The target is a type II toxin-antitoxin system PemK/MazF family toxin.

Target sequence: MKGKIVLVPFPFTDLTAAKLRPALVIYEGEKDVVLAFLSSKVPSELSDADVLVTKNHTEAGLKVDSVIKLDKIATVLKDLIVGELGELDEELRSKVNRKLKKMLEM

Starting binder sequence: GRAETLAEFRRLQEVLDRATIEFLRRQLAAVGPDASDDDLSEAFRLSVPYDREFDLAVEGYIEGELPAEEALRRLRSAIERISQ

This is the structural model for those sequences.
Amino acid sequence: MKGKIVLVPFPFTDLTAAKLRPALVIYEGEKDVVLAFLSSKVPSELSDADVLVTKNHTEAGLKVDSVIKLDKIATVLKDLIVGELGELDEELRSKVNRKLKKMLEM
Amino acid sequence: GRAETLAEFRRLQEVLDRATIEFLRRQLAAVGPDASDDDLSEAFRLSVPYDREFDLAVEGYIEGELPAEEALRRLRSAIERISQ
């Protein structure tokens, strides 16, 4: 599942209403995954924790340009995953890993 | 009451999120500047149980299985342990 873009209910700890949100799987454990959420709010300047995924990356299955927020992570049970949109290509996976290491190096 | 308890859960979730990032940084710092993708995966693996403990306590309260005081104690314990 690592490198796949999935749909999860969020906020998953809130009782009011769950909205399905896209997230990148950055680690797959036995029963859990660690996710980084995507946002369709693409800023004019990307932060060091942002990775742009344009809609031209059709393998990702996104309808609009989106930003992976590597500083917006969550751990969830695999059972909460409702669907799979697609996956990152190798270039984007490498970029994500490099930015994650840089963000966490400090 | 219930609203007050849920507000405290959200505050503690923010604390846990920051503590988790710092935990991951400590794991990678111990490896050094040449940390591999496997080292990154291991750091995430080590963080999972703390997040799981936190989520289970929240779920237990929401479903009526845990009183607020016990749920809060478990949330704070998870934060303390990941922060060590």

All structures and binding effects described here were predicted by computation, not measured in a laboratory.

## Variant 1: F44M

For the F44M variant, the predicted binding affinity held steady. In helix 2 of the binder, Phe44 lay against the target's Ile26, Tyr27, Val34 and Leu100. Methionine kept all of these contacts except Leu100, which suggests that a flexible hydrophobic chain could fill this largely nonpolar patch about as well as a ring. The starting design remained the running best.

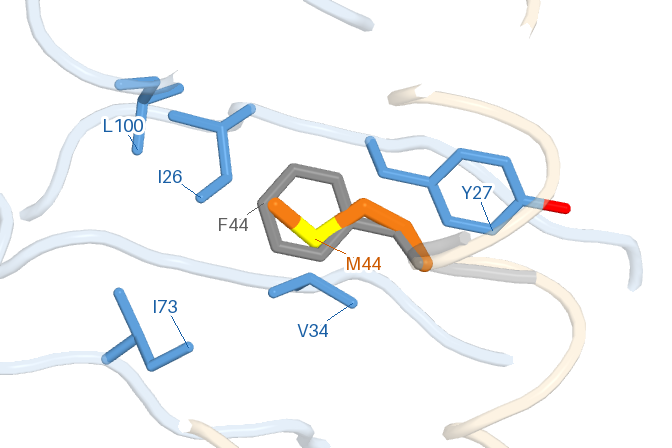
F44M, with the old side chain in gray, the new one in orange, and target residues Ile26, Tyr27, Val34, Ile73 and Leu100 in blue. Only one of the repeated predictions is pictured each time, with dashes for its possible hydrogen bonds; the description keeps to bonds found in a majority of the models.

## Variant 2: S41D

Set against the running best, S41D was predicted to outperform it. Ser41, in binder helix 2, rested on the target's Tyr27. Aspartate preserved that contact and added a salt bridge to target Lys2, while the binder's Arg52 lost touch with target Leu77. The new charge pair may have contributed, as may simply replacing serine, a poor helix former. S41D was carried forward.

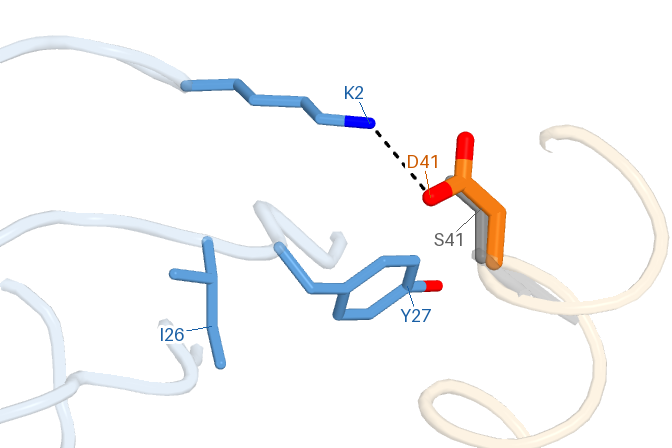
S41D beside target residues Lys2, Ile26 and Tyr27.

## Variant 3: R45P

Carrying R45P, the binder formed a modelled interaction far weaker than that of the running best. Arg45 had leaned on the target's Tyr27, but the proline variant could not be placed reliably on the target at all. Proline lacks the backbone amide hydrogen that a helix needs, so it probably distorted helix 2. The mutation was discarded.

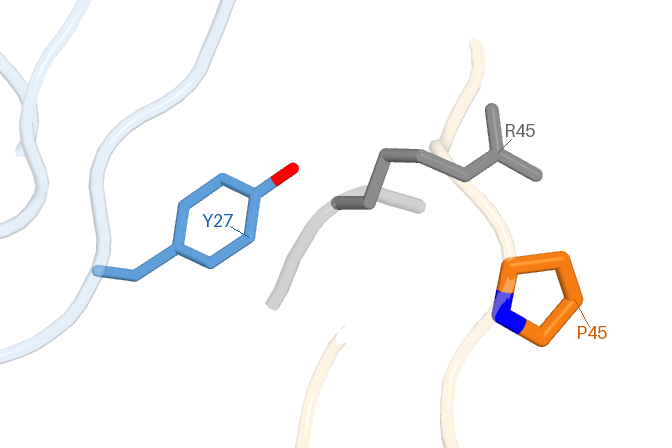
R45P laid onto the earlier design's pose, with target Tyr27.

## Variant 4: V48N

With V48N, the computed affinity declined. Val48, in helix 2, sat among the target's Tyr27, Asp32 and Thr75, and asparagine exchanged that packing for a hydrogen bond to Asp32. Elsewhere, binder Asp55 came close to the like-charged Asp32, and binder Arg25 lost its hydrogen bond to the backbone of target Met103. The new polar contact apparently could not repay these costs, and valine stayed.

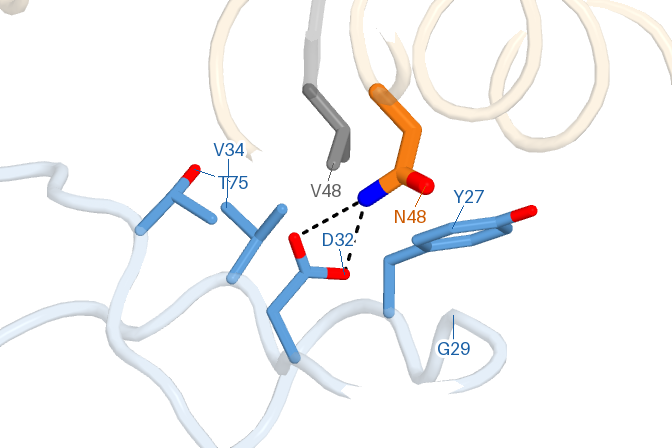
V48N among target residues Tyr27, Gly29, Asp32, Val34 and Thr75.

## Variant 5: D55N

In the predictions, D55N outperformed the running best by a wide margin. Asp55, in helix 2, only grazed the target's Thr75 and Val76, whereas asparagine made a hydrogen bond to the backbone of Thr75. The two side chains are nearly the same size, but the amide can donate hydrogen bonds and carries no charge. Both properties probably suited a target strand near the acidic Asp32. D55N joined S41D in the running best.

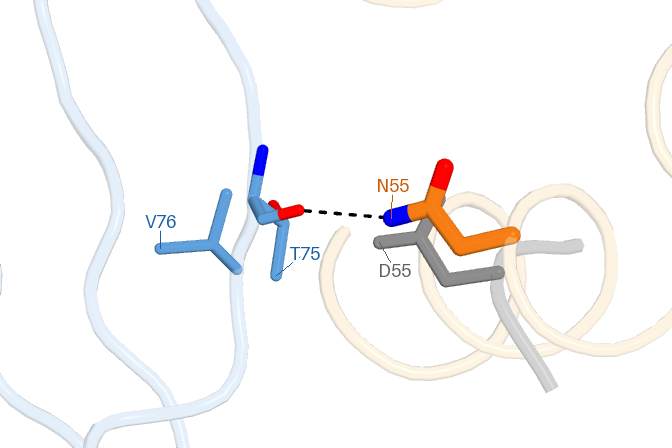
D55N next to target residues Thr75 and Val76.

## Variant 6: S36F

The binder carrying S36F was predicted to hold the target more weakly than the running best did. Ser36, in a binder loop, scarcely reached the target's Met106, and phenylalanine did no more, so the contacts do not explain the loss. Serine often caps the start of a helix, and it may have served helix 2 in this way. It was retained.

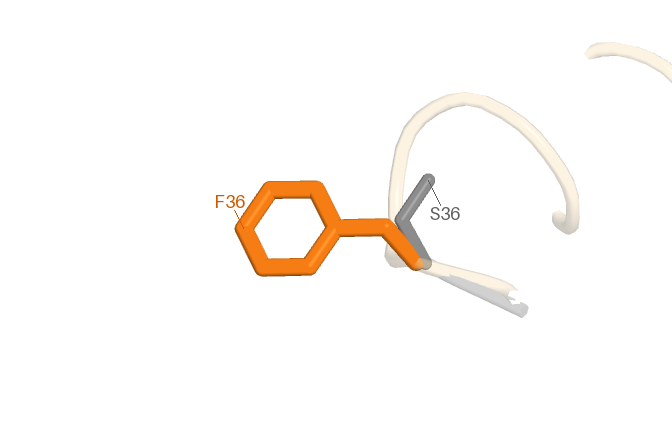
S36F, with no target residue close enough to be drawn.

## Variant 7: R45Y

For R45Y, the expected affinity fell. Arg45 in helix 2 lay against the target's Tyr27, which tyrosine merely brushed. A contact gained between binder Ile21 and target Ile73 did not compensate. Arginine's long, flexible chain probably fitted along the target ring in a way that a rigid aromatic group could not, and the mutation was dropped.

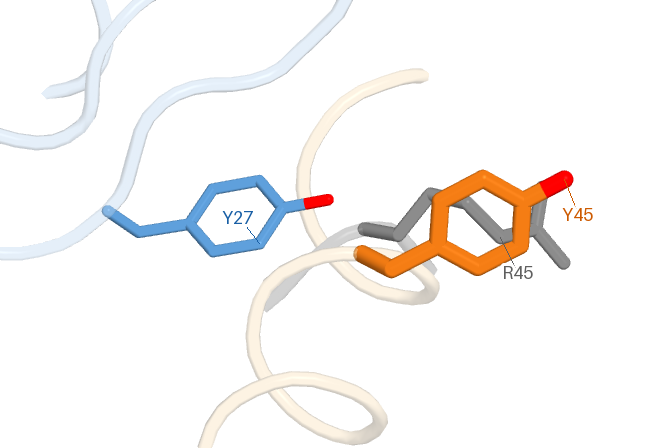
R45Y near target Tyr27.

## Variant 8: F9Y

Compared with the running best, F9Y was predicted to underperform. Phe9, in binder helix 1, pressed against the target's Thr13, while tyrosine only skimmed Phe12 and Thr13. Binder Val58 also lost its contact with Thr13, although the binder's Ala35 gained a backbone hydrogen bond to target Lys101 and its Ile62 met target Leu15. The added hydroxyl may have unsettled the fit against this target loop. Phe9 was kept.

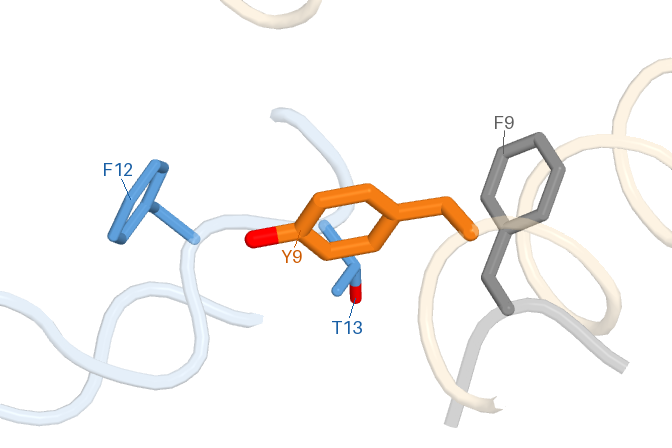
F9Y beside target residues Phe12 and Thr13.

## Variant 9: L40W

With L40W, the binder's computed interaction was far weaker than that of the running best. Leu40, in helix 2, contacted the target's Met106. Tryptophan instead met Leu100, Lys101 and Leu104, and binder Asp51 gained a hydrogen bond to the backbone of target Thr75. These contacts alone do not account for so large a loss. One possibility is that the bulky indole crowded the target helix. Leucine stayed.

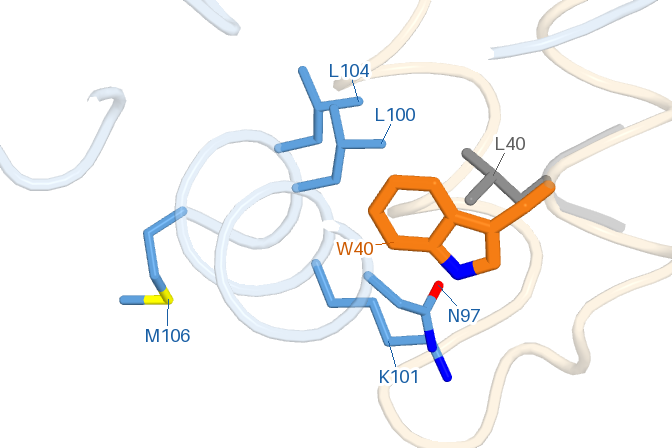
L40W with target residues Asn97, Leu100, Lys101, Leu104 and Met106.

## Variant 10: I21M

The predicted affinity of the I21M variant was essentially unchanged. Ile21, in helix 1, made only marginal contact with the target's Ile73 and Leu104, while the longer methionine settled against Ile73 and Met103. The closer packing may have been offset by the cost of ordering a more flexible side chain. The mutation was not adopted.

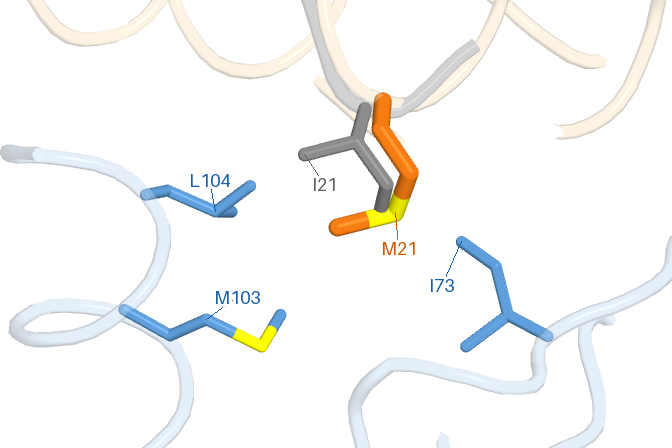
I21M facing target residues Ile73, Met103 and Leu104.

## Variant 11: I21V

Against the running best, I21V fell short in predicted binding. Isoleucine's light contacts with target Ile73 and Leu104 gave way to similarly light ones with Met103 and Leu104. Farther off, binder Arg10 met target Phe12, and binder Val58 parted from target Thr13. Since methionine was tolerated and the shorter valine was not, position 21 seemed to need a certain hydrophobic reach. Isoleucine remained.

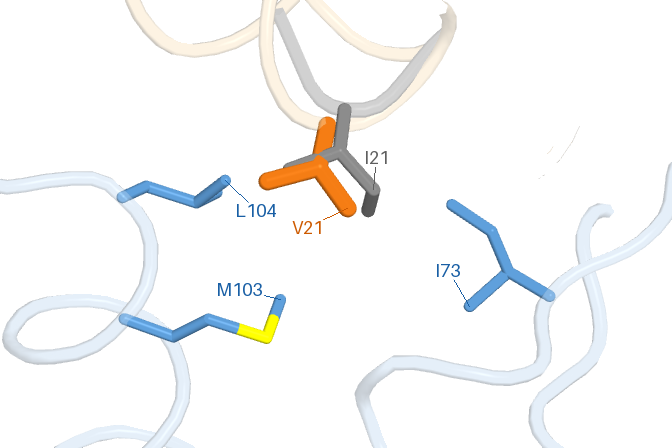
I21V facing target residues Ile73, Met103 and Leu104.

## Variant 12: D51A

Carrying D51A, the binder formed a stronger modelled interaction than the running best. Asp51, in helix 2, both touched and hydrogen-bonded to the target's Thr75, and alanine kept only the packing. Binder Ala35 gained a backbone hydrogen bond to target Lys101, while binder Val48 lost contact with Thr75. Stripping water from the carboxylate may have cost more than its hydrogen bond returned, and alanine also favors helices. D51A was carried forward with S41D and D55N.

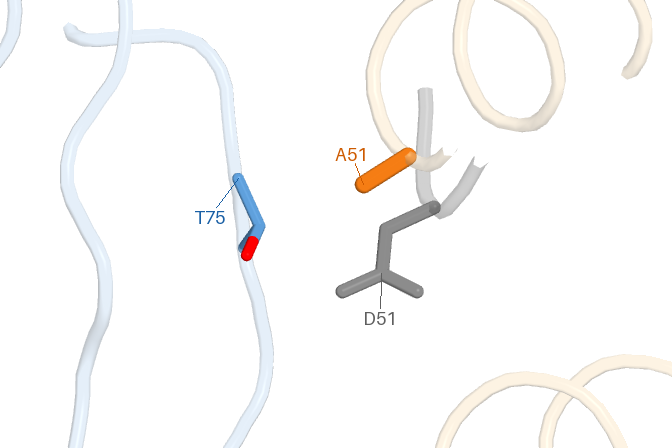
D51A next to target Thr75.

## Variant 13: V58L

For V58L, the computed affinity stayed level. Val58, in helix 2, rested on the target's Thr13, and leucine extended the contact to Phe12. There was evidently room for a larger aliphatic side chain beside this loop, but no clear reward for supplying one. Valine was kept.

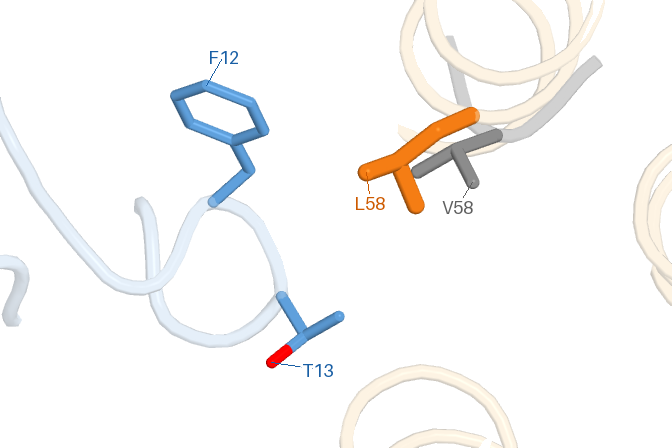
V58L beside target residues Phe12 and Thr13.

## Variant 14: E59P

Set against the running best, E59P was predicted to match it. Glu59, in helix 2, barely reached the target's Leu77, and proline made no lasting target contact, although binder Asp17 now met target Ala74. Proline was much less damaging here than at position 45, perhaps because position 59 lies nearer the end of the helix. The mutation was left out.

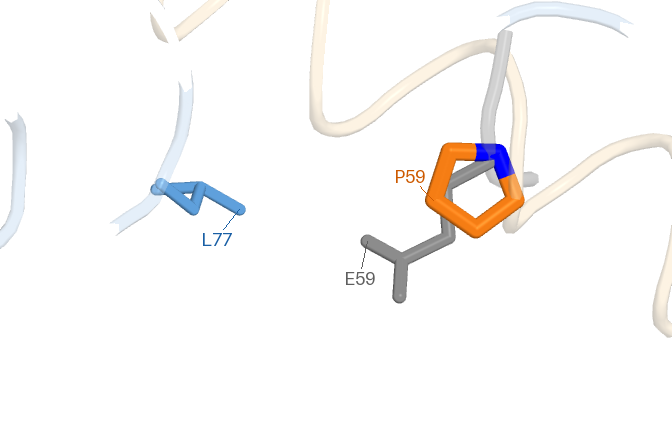
E59P near target Leu77.

## Variant 15: Q13K

The binder with Q13K had an expected binding strength similar to that of the running best. At this helix 1 position, glutamine and lysine both lay against the target's Phe12, probably through the methylene groups they share. The binder's Arg10 gained a hydrogen bond to the Phe12 backbone, its Phe54 met Phe12, and its Asp17 met target Ala74, all without net benefit. Gln13 stayed.

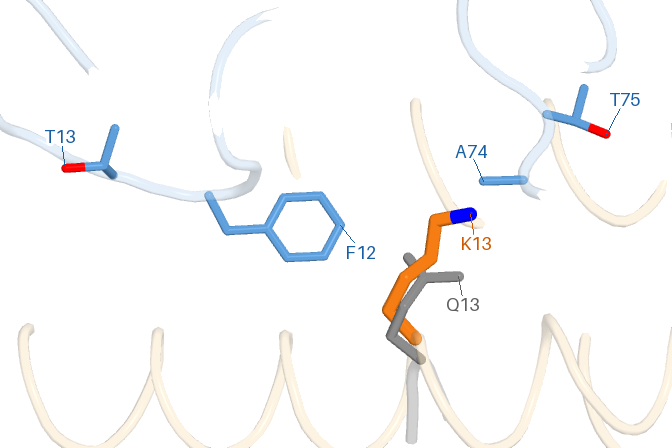
Q13K with target residues Phe12, Thr13, Ala74 and Thr75.

## Variant 16: D41A

With D41A, the predicted affinity held steady. Alanine gave up the salt bridge from binder Asp41 to target Lys2 but still contacted target Tyr27. The charge pair therefore looked dispensable in this background. Aspartate's earlier advantage over serine may have been electrostatic, with alanine reaching the same level through its preference for helices. The running best retained Asp41.

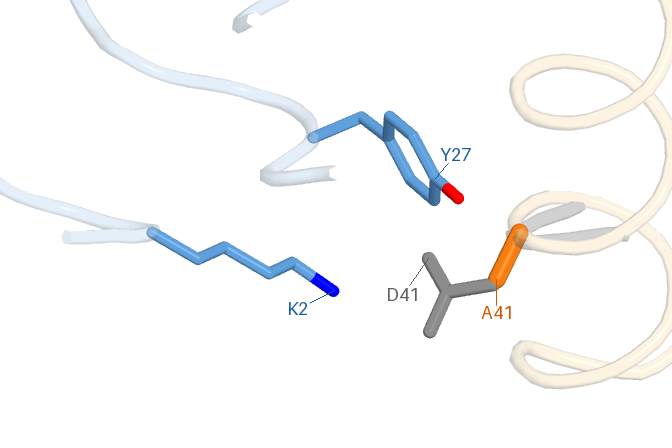
D41A beside target residues Lys2 and Tyr27.

## Variant 17: E59R

E59R outperformed the running best in computed binding. Where binder Glu59 had only grazed the target's Leu77, arginine formed a salt bridge with target Asp79. Binder Asn55 also gained contact with Leu77, and binder Asp17 with target Ala74. Proline had likewise removed the negative charge and brought in the Asp17 contact without benefit, so the long, positive side chain was the likelier source of the gain. E59R was carried forward.

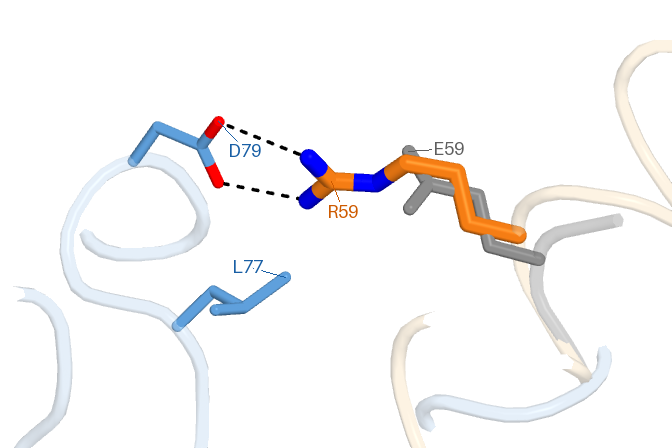
E59R with target residues Leu77 and Asp79.

## Variant 18: R10M

Carrying R10M, the binder formed a modelled interaction that matched that of the running best. Arg10, in helix 1, rested on the target's Pro11, as did methionine, suggesting that this contact did not depend on charge. Binder Gln13 and Val58 gained contacts with target Phe10 and Phe12, respectively, while binder Phe9 and Val58 lost theirs with target Thr13. Arginine was retained.

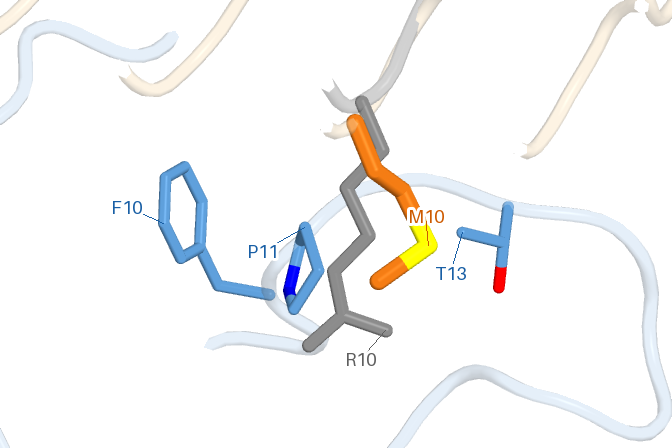
R10M near target residues Phe10, Pro11 and Thr13.

## Variant 19: L6N

For the L6N variant, the expected affinity was about the same. Leu6, early in helix 1, touched the target's Asp14, and asparagine kept the contact while adding a hydrogen bond. At the rim of an interface, such a bond probably does little more than replace one to water. The mutation was not adopted.

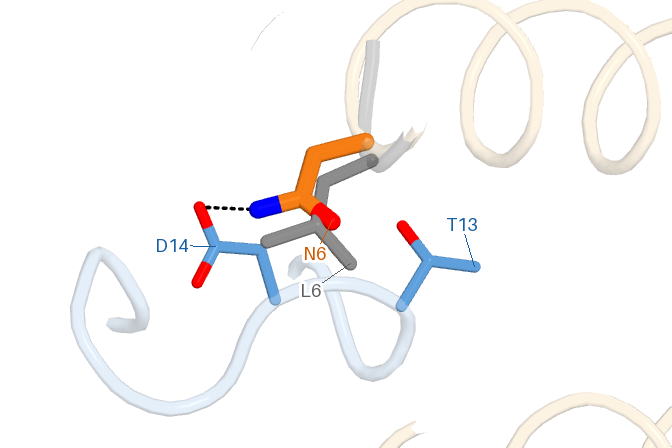
L6N beside target residues Thr13 and Asp14.

## The final design and what the target favors

The best design overall was S41D+D51A+D55N+E59R, which was predicted to bind far better than the starting design, with a confidently modelled interface.

Final binder sequence: GRAETLAEFRRLQEVLDRATIEFLRRQLAAVGPDASDDDLDEAFRLSVPYAREFNLAVRGYIEGELPAEEALRRLRSAIERISQ

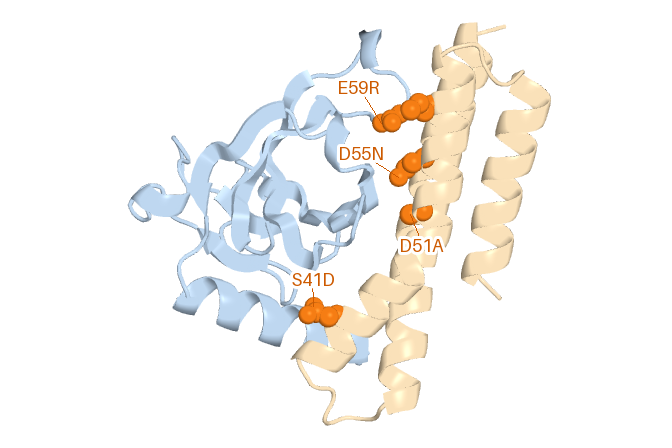
The final complex, with the target in pale blue, the binder in pale orange, and the side chains that differ from the start as orange spheres.

Binder helix 2 carried most of the interface. Opposite the target's Thr75, the predictions favored uncharged residues: a small alanine at 51 and, above all, an asparagine at 55 that could bond to the backbone. They favored hydrophobic side chains nearby, with leucine at 40, phenylalanine or methionine at 44, and valine at 48, together with Arg45 lying against target Tyr27. Complementary charges flanked these contacts. Binder Arg59 paired with target Asp79, and the unvaried Asp37 and Arg52 paired with target Lys101 and Asp32. At binder position 41, aspartate and alanine served about equally.

In helix 1, the predictions favored phenylalanine at 9 and isoleucine or methionine at 21, while the unvaried Leu24, Arg25 and Leu28 covered target Leu104. Binder positions 6, 10, 13 and 58 each tolerated the one replacement tried. The changes most strongly disfavored were proline at 45 and tryptophan at 40, followed by tyrosine at 9 or 45, valine at 21, phenylalanine at 36 and asparagine at 48.